# Mutating a helical minibinder against a DUF4783 protein

The target is a DUF4783 domain-containing protein from the Bacteroidota/Chlorobiota group, possibly a single domain of it. The site lies mainly on beta strands bearing both aromatic and charged side chains.

Target sequence: MSVPKSLVVLLVIGIGGAPSVGRGQPADSTASGPGSTIEDTSAVARRVATAFAEGNARRLLTPSADRVEISLFGNRTFYSSSQAVYVLREFFRRHPSGRFAVGDVMEAGTSFFVRGEYEEARMARRHHVYVRLDQPQGKDLWNLHEVRIEHAAK

Starting binder, 63 residues with two helices: MSEKARRDLKKVFRELRSKLLSLVFMFFSEGSGMSVEEFVRQVEMIIDDFIEDLEEWAEKQAQ

Computed backbone of the complex, before any changes:
Amino acid sequence: MSVPKSLVVLLVIGIGGAPSVGRGQPADSTASGPGSTIEDTSAVARRVATAFAEGNARRLLTPSADRVEISLFGNRTFYSSSQAVYVLREFFRRHPSGRFAVGDVMEAGTSFFVRGEYEEARMARRHHVYVRLDQPQGKDLWNLHEVRIEHAAK
Amino acid sequence: MSEKARRDLKKVFRELRSKLLSLVFMFFSEGSGMSVEEFVRQVEMIIDDFIEDLEEWAEKQAQ
Repeated sequence: MSVPKSLVVLLVIGIGGAPSVGRGQPADSTASGPGSTIEDTSAVARRVATAFAEGNARRLLTPSADRVEISLFGNRTFYSSSQAVYVLREFFRRHPSGRFAVGDVMEAGTSFFVRGEYEEARMARRHHVYVRLDQPQGKDLWNLHEVRIEHAAK
Repeated sequence: MSEKARRDLKKVFRELRSKLLSLVFMFFSEGSGMSVEEFVRQVEMIIDDFIEDLEEWAEKQAQ
């Protein structure tokens, strides 16, 4: 017996506010959700997209949290900011960037989430990428906190 | 409890909240292949991370 996704969400919603996500809004739209929040998040999403498209770990992690969670194909580890740069540089060396497309974005509280598709240059292999950035109190910049990269099945 | 301890505790709870929101975002994203079983496993991992962070916080207060 399968459990519908809507029932699972009821268990989680009490922790945070209702998500405001752009469903079915792939890279063909730059602003599709709530007005002013999307303008700020468009710049953050472009930072993430540009960093992945260029294979530029430093751009992605400048700035970042002091402790960054990185999960590569199910292997999850926490790194310092400088260690995270080296880990992602190695990822880009082994999986050279061909392109990156932003799929979905969501802002909730002081957190901003990006989902996208990373395509390797040589093998055309595709990976799902999930990134979380948080905005520290008293600052306008978004610090990278979490990166997950998973195989895109099919 | 000191102000630093209180602020550190708030950070532990905020991290829990942010990780759960990240998981919800992944689960409901279009093209997600995440099953309900995988979602539950990720919730368990997030709760385990939170418990570990609470234990570390509590040990600092025992100093």

Nothing here is measured: all structures and binding outcomes are computed predictions. Each trial mutates the incumbent, the best binder so far, and is compared with it.

## Trial 1: S18->D, V24->F, F25->I

The binder with these three helix 1 mutations is predicted to underperform the incumbent. In the starting design, S18 hydrogen-bonds to target S111, V24 touches target V12, and F25 lies against target D104 to M106 and F113 to R115. The variant has no reliable placement. Losing the broad aromatic contact is a plausible cause, but the mutations cannot be separated.

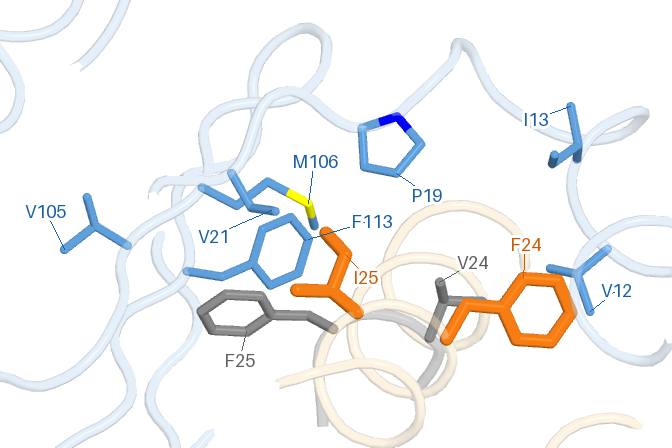
F25->I and V24->F on the earlier pose near target V12, M106 and F113, with old side chains gray, new ones orange and target residues blue. The close-ups each come from a single predicted structure, whose polar contacts are dashed; some don't hold up in repeat predictions, and the text doesn't count them.

## Trial 2: E30->K

Where E30->K is made, predicted affinity is about preserved. E30, in helix 1, has a backbone hydrogen bond to target R115, which lysine only grazes. Tolerance of a charge reversal suggests that this side chain contributes little. The incumbent stays.

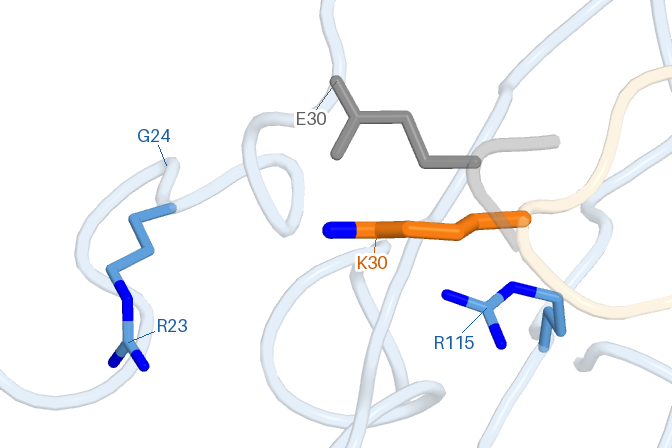
E30->K beside target R23, G24 and R115.

## Trial 3: S22->V

S22->V is computed to be unfavorable for binding. S22, in helix 1, rests against target F113, and with valine the model cannot settle on a pose. Valine branches at its beta carbon, which may suit this helical position poorly.

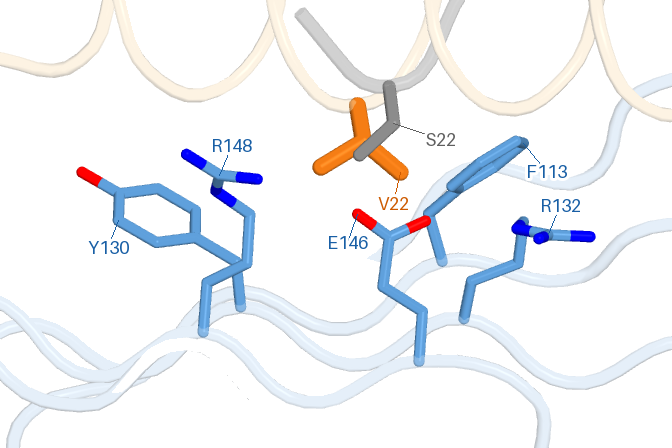
S22->V among target F113, Y130, R132 and E146.

## Trial 4: F27->Y, F28->K, E30->S

When F27->Y, F28->K and E30->S enter helix 1, predicted binding improves. F27 had packing and a backbone hydrogen bond with target K5, which tyrosine merely brushes. F28 touched target K5 and V9, whereas lysine has no lasting partner. S30 only skims target R115.

These thinner contacts do not explain the gain, and no single mutation can be credited. All three carry forward.

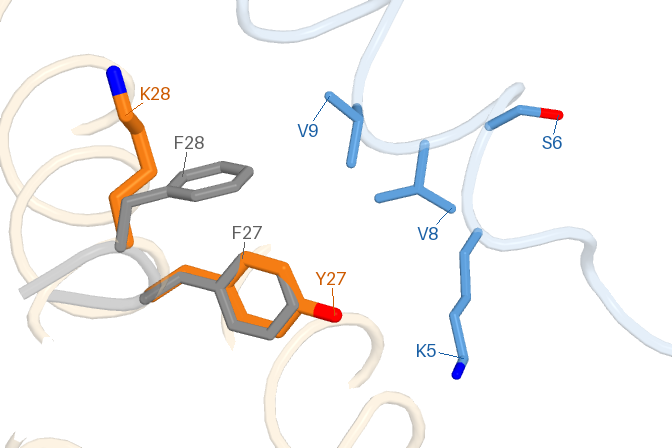
F27->Y and F28->K near target K5, V8 and V9.

## Trial 5: L21->Q, F25->E, V43->L

The variant carrying L21->Q, F25->E and V43->L falls short of the incumbent in predicted binding. L21 and F25 both press on target F113, while V43, in helix 2, hardly reaches target V8. No dependable pose emerges. Polar replacements probably suit the F113 patch poorly, and E25 could repel target D104, though neither effect is isolated.

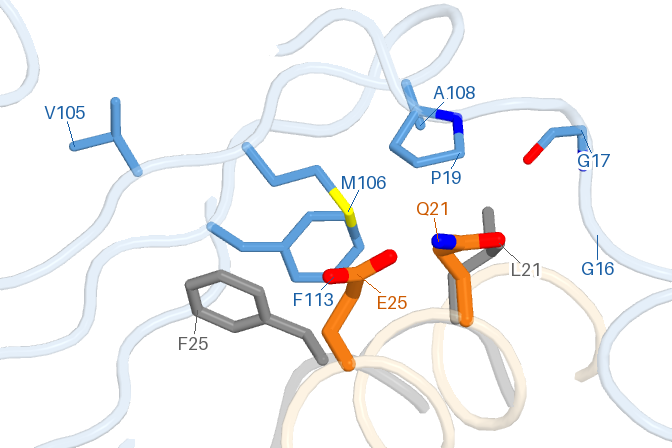
F25->E and L21->Q on the earlier pose near target V105, M106 and F113.

## Trial 6: K19->Q

With K19->Q, modelled affinity slips. K19, in helix 1, forms a salt bridge with target E69, despite the nearby positive charge of target R76. Neutral glutamine cannot supply that ion pair, and the binder's placement becomes uncertain. The attraction apparently outweighs the repulsion.

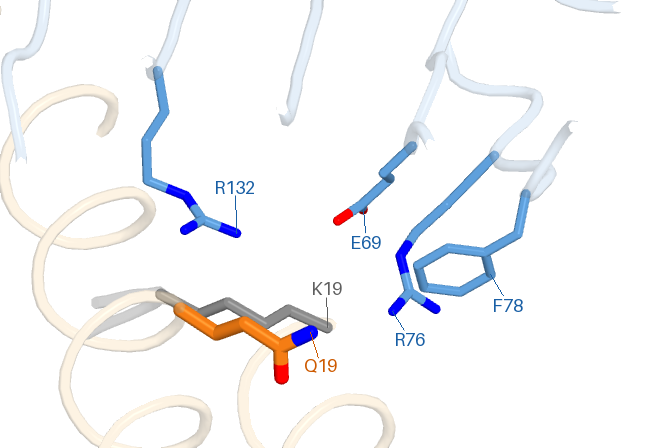
K19->Q beside target E69, R76 and R132.

## Trial 7: S18->L, M26->I, V36->Y

The combination of S18->L, M26->I and V36->Y is predicted to be strongly unfavorable. S18 hydrogen-bonds to target S111, M26 lies against target Y130 and R148, and V36, in helix 2, scarcely meets target V3. The variant yields no trustworthy pose. Leucine removes a hydroxyl and isoleucine lacks methionine's flexible reach, but any of the three could be responsible.

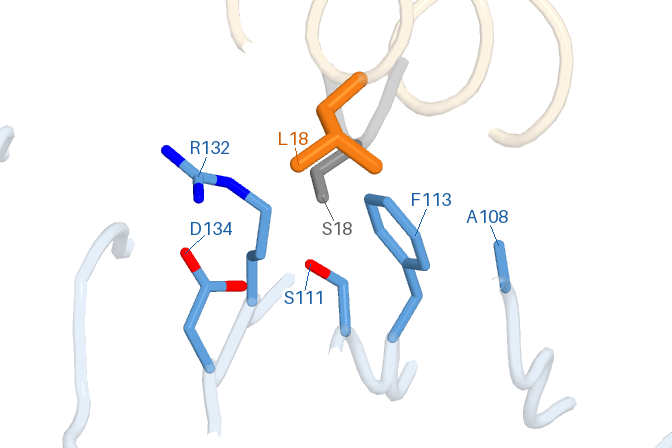
S18->L near target S111, R132 and D134.

## Trial 8: E15->P

When E15->P is introduced, predicted binding declines sharply. E15 forms a salt bridge with target R132, close to target D134. Proline removes both the charge and a backbone NH that helix 1 would use for hydrogen bonding. Either loss could explain why no clear pose is found.

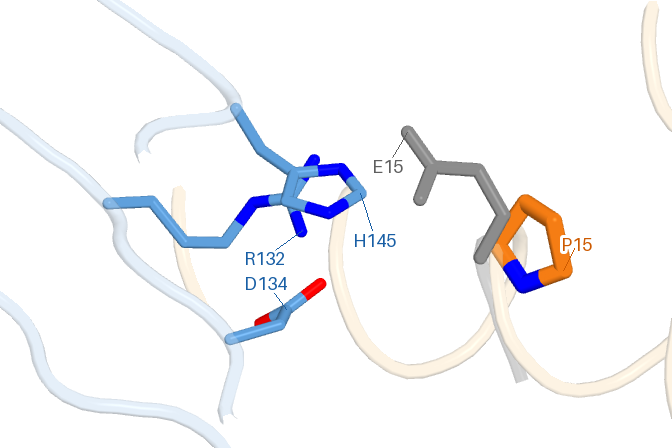
E15->P beside target R132, D134 and H145.

## Trial 9: F39->I

The binder with F39->I is predicted to outbind the incumbent by a wide margin. F39, in helix 2, touches target V8, while isoleucine makes no persistent target contact. The pose shifts, and helix 1 gains interactions: F25 reaches target Y130, K28 forms a salt bridge with target D104, and S29 makes a backbone hydrogen bond to target R115.

The benefit seems indirect, with the smaller side chain perhaps letting the binder seat better on the strands. This variant becomes the incumbent.

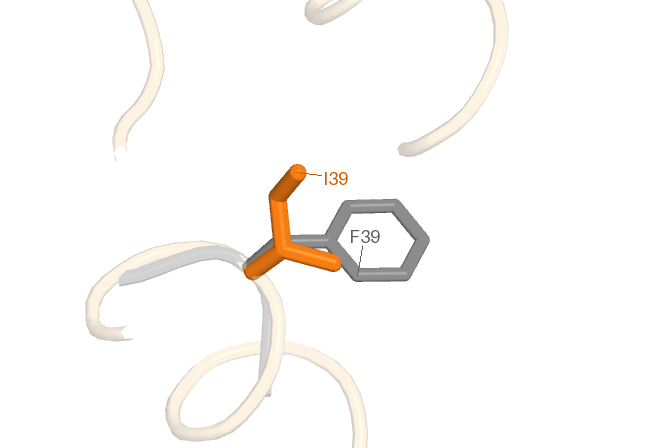
F39->I, with the old binder laid onto the variant's pose and no target residue near enough to draw.

## Trial 10: S30->F

Where S30->F is made, expected affinity drops. Serine only grazes target Y130, whereas phenylalanine packs against both Y130 and target H128. However, the pose moves, and binder S29 loses its hydrogen bond to target D104 and its backbone bond to target R115, gaining a different bond to R115. The added packing may not repay that disturbance.

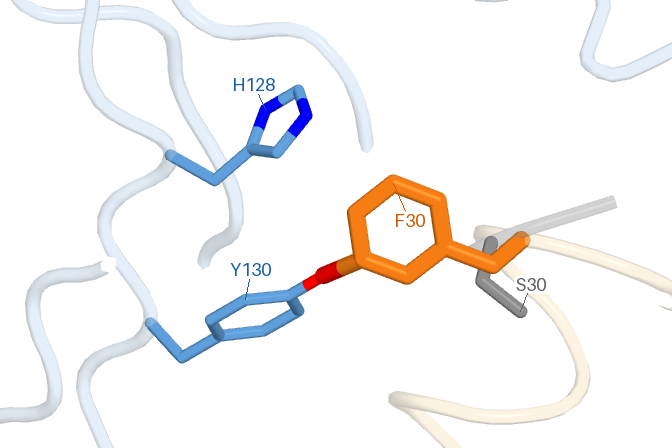
S30->F near target H128 and Y130, with the old binder laid onto the variant's pose.

## Trial 11: F13->M, E15->Q, K19->L

Together, F13->M, E15->Q and K19->L are computed to be highly unfavorable. In helix 1, F13 touches target I15, E15 pairs with target R132, and K19 pairs with target E69. The variant cannot be placed with confidence. Removing both charges is a likely cause, consistent with trials 6 and 8, though F13->M may contribute.

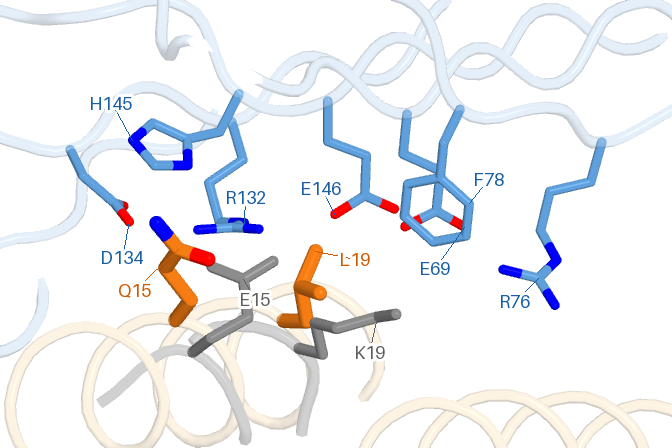
K19->L and E15->Q on the earlier pose near target E69, R76 and R132.

## Trial 12: S22->T

On introducing S22->T, predicted binding weakens. The pose shifts, and threonine trades serine's contact with target F113 for packing and a hydrogen bond with target E146. Threonine is beta-branched like the valine of trial 3, suggesting that this shape fits poorly even with a hydroxyl.

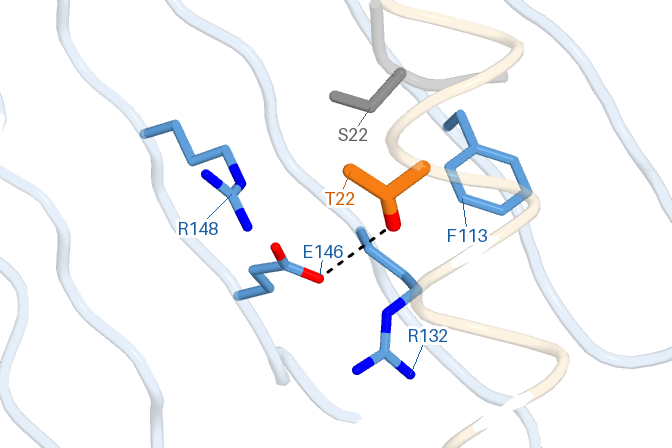
S22->T among target F113, R132 and E146.

## Trial 13: F25->L

The F25->L binder is predicted to trail the incumbent badly. F25 now spans target D104 to M106, F113 to R115, and Y130, and leucine leaves no convincing pose. This single mutation suggests that hydrophobicity alone is insufficient and that the patch needs a broad, flat ring. Trials 1 and 5 are consistent with that reading.

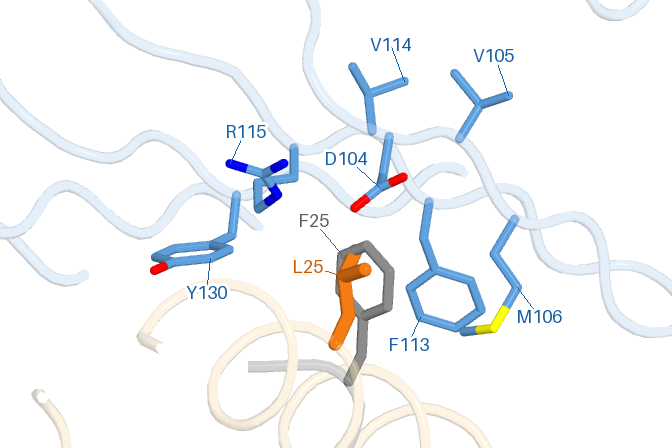
F25->L against target M106, F113, R115 and Y130.

## Trial 14: S22->F

With S22->F, modelled affinity climbs steeply. Serine touches only target F113, but phenylalanine also reaches target Y130, V131, R132, E146 and R148. The ring probably fills space that serine leaves empty, meeting aromatic neighbors and the long stems of charged residues without beta branching.

As the pose shifts, binder R14 gains packing and a hydrogen bond with target Q137, and E15 hydrogen-bonds to target H145. F25 lets go of target Y130, and K28 loses its salt bridge with target D104. S22->F carries forward.

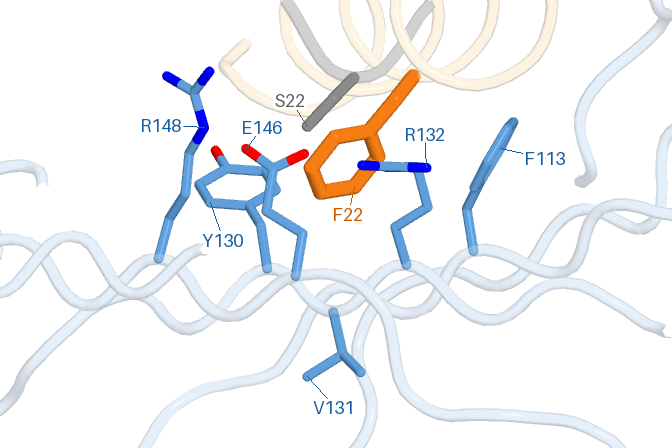
S22->F among target F113, Y130, R132, E146 and R148.

## Trial 15: A58->S

A58->S has essentially no predicted effect on binding. Neither side chain makes sustained target contact from this spot near the end of helix 2, so the hydroxyl probably has little to influence. The incumbent keeps alanine.

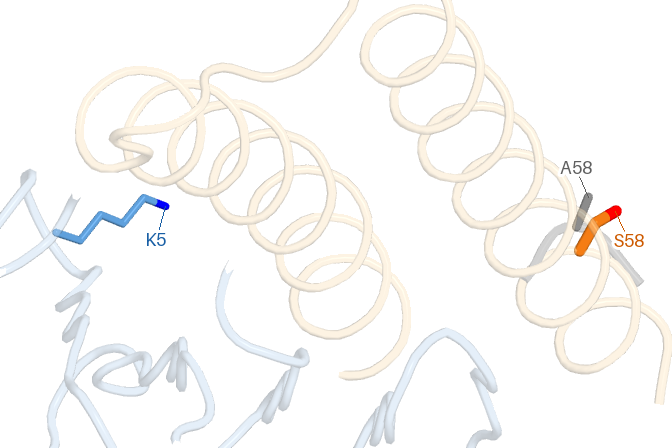
A58->S with target K5.

## Trial 16: S18->L, L54->Q, E55->D

When S18->L, L54->Q and E55->D are introduced, predicted binding falls steeply, and the pose is unresolved. S18 now hydrogen-bonds to target S111, R132 and D134, bonds that a leucine side chain cannot make. L54 and E55, in helix 2, have no stable target contacts. S18->L, shared with trial 7, is the natural suspect, but it is never tested alone, and the other mutations could destabilize the helix.

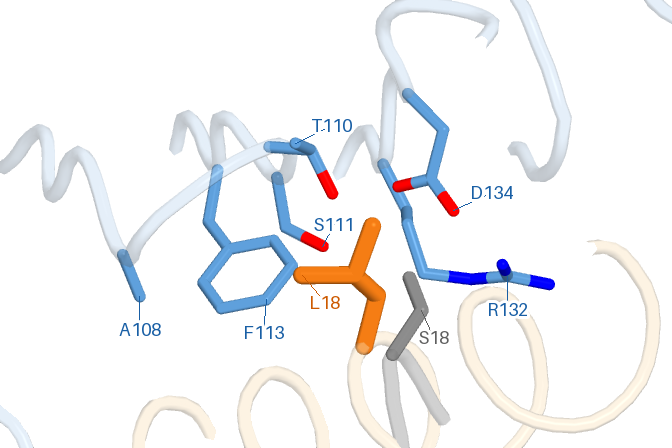
S18->L on the earlier pose near target S111, R132 and D134.

## The final design

The best binder overall comes from trial 14 and carries S22->F, F27->Y, F28->K, E30->S and F39->I. Its interface is modelled with confidence, and its predicted binding is far better than the starting design's.

Final sequence: MSEKARRDLKKVFRELRSKLLFLVFMYKSSGSGMSVEEIVRQVEMIIDDFIEDLEEWAEKQAQ

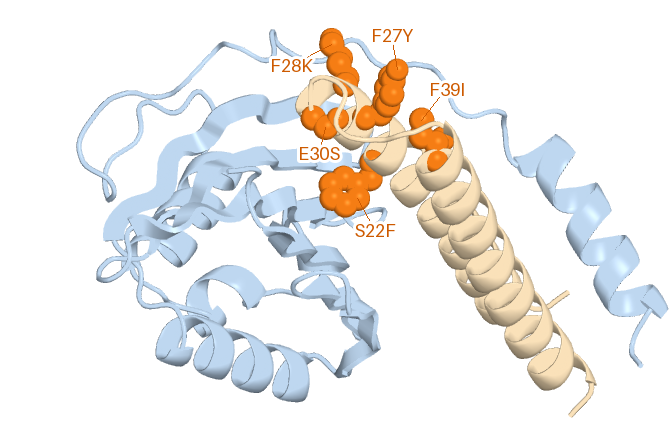
The final complex, with the target pale blue, the binder pale orange and side chains that differ from the start as orange spheres.

## What this target wants

The predictions favor a helix that lays phenylalanines at binder positions 22 and 25 onto the strands around target F113, flanked by hydrophobic L21 and M26. Around this core they favor acidic E15 for target R132, basic K19 for target E69 and, less certainly, a small hydrogen-bonding serine at 18. Binder R14 and S29 add hydrogen bonds, and in helix 2, Q42, D49 and D53 meet target R148, R76 and R67, though none of these is tested by mutation.

Isoleucine is preferred to phenylalanine at binder position 39, despite making less contact. The predictions disfavor valine or threonine at 22, replacing the ring at 25, neutralizing 19, proline at 15 and a bulky aromatic at 30.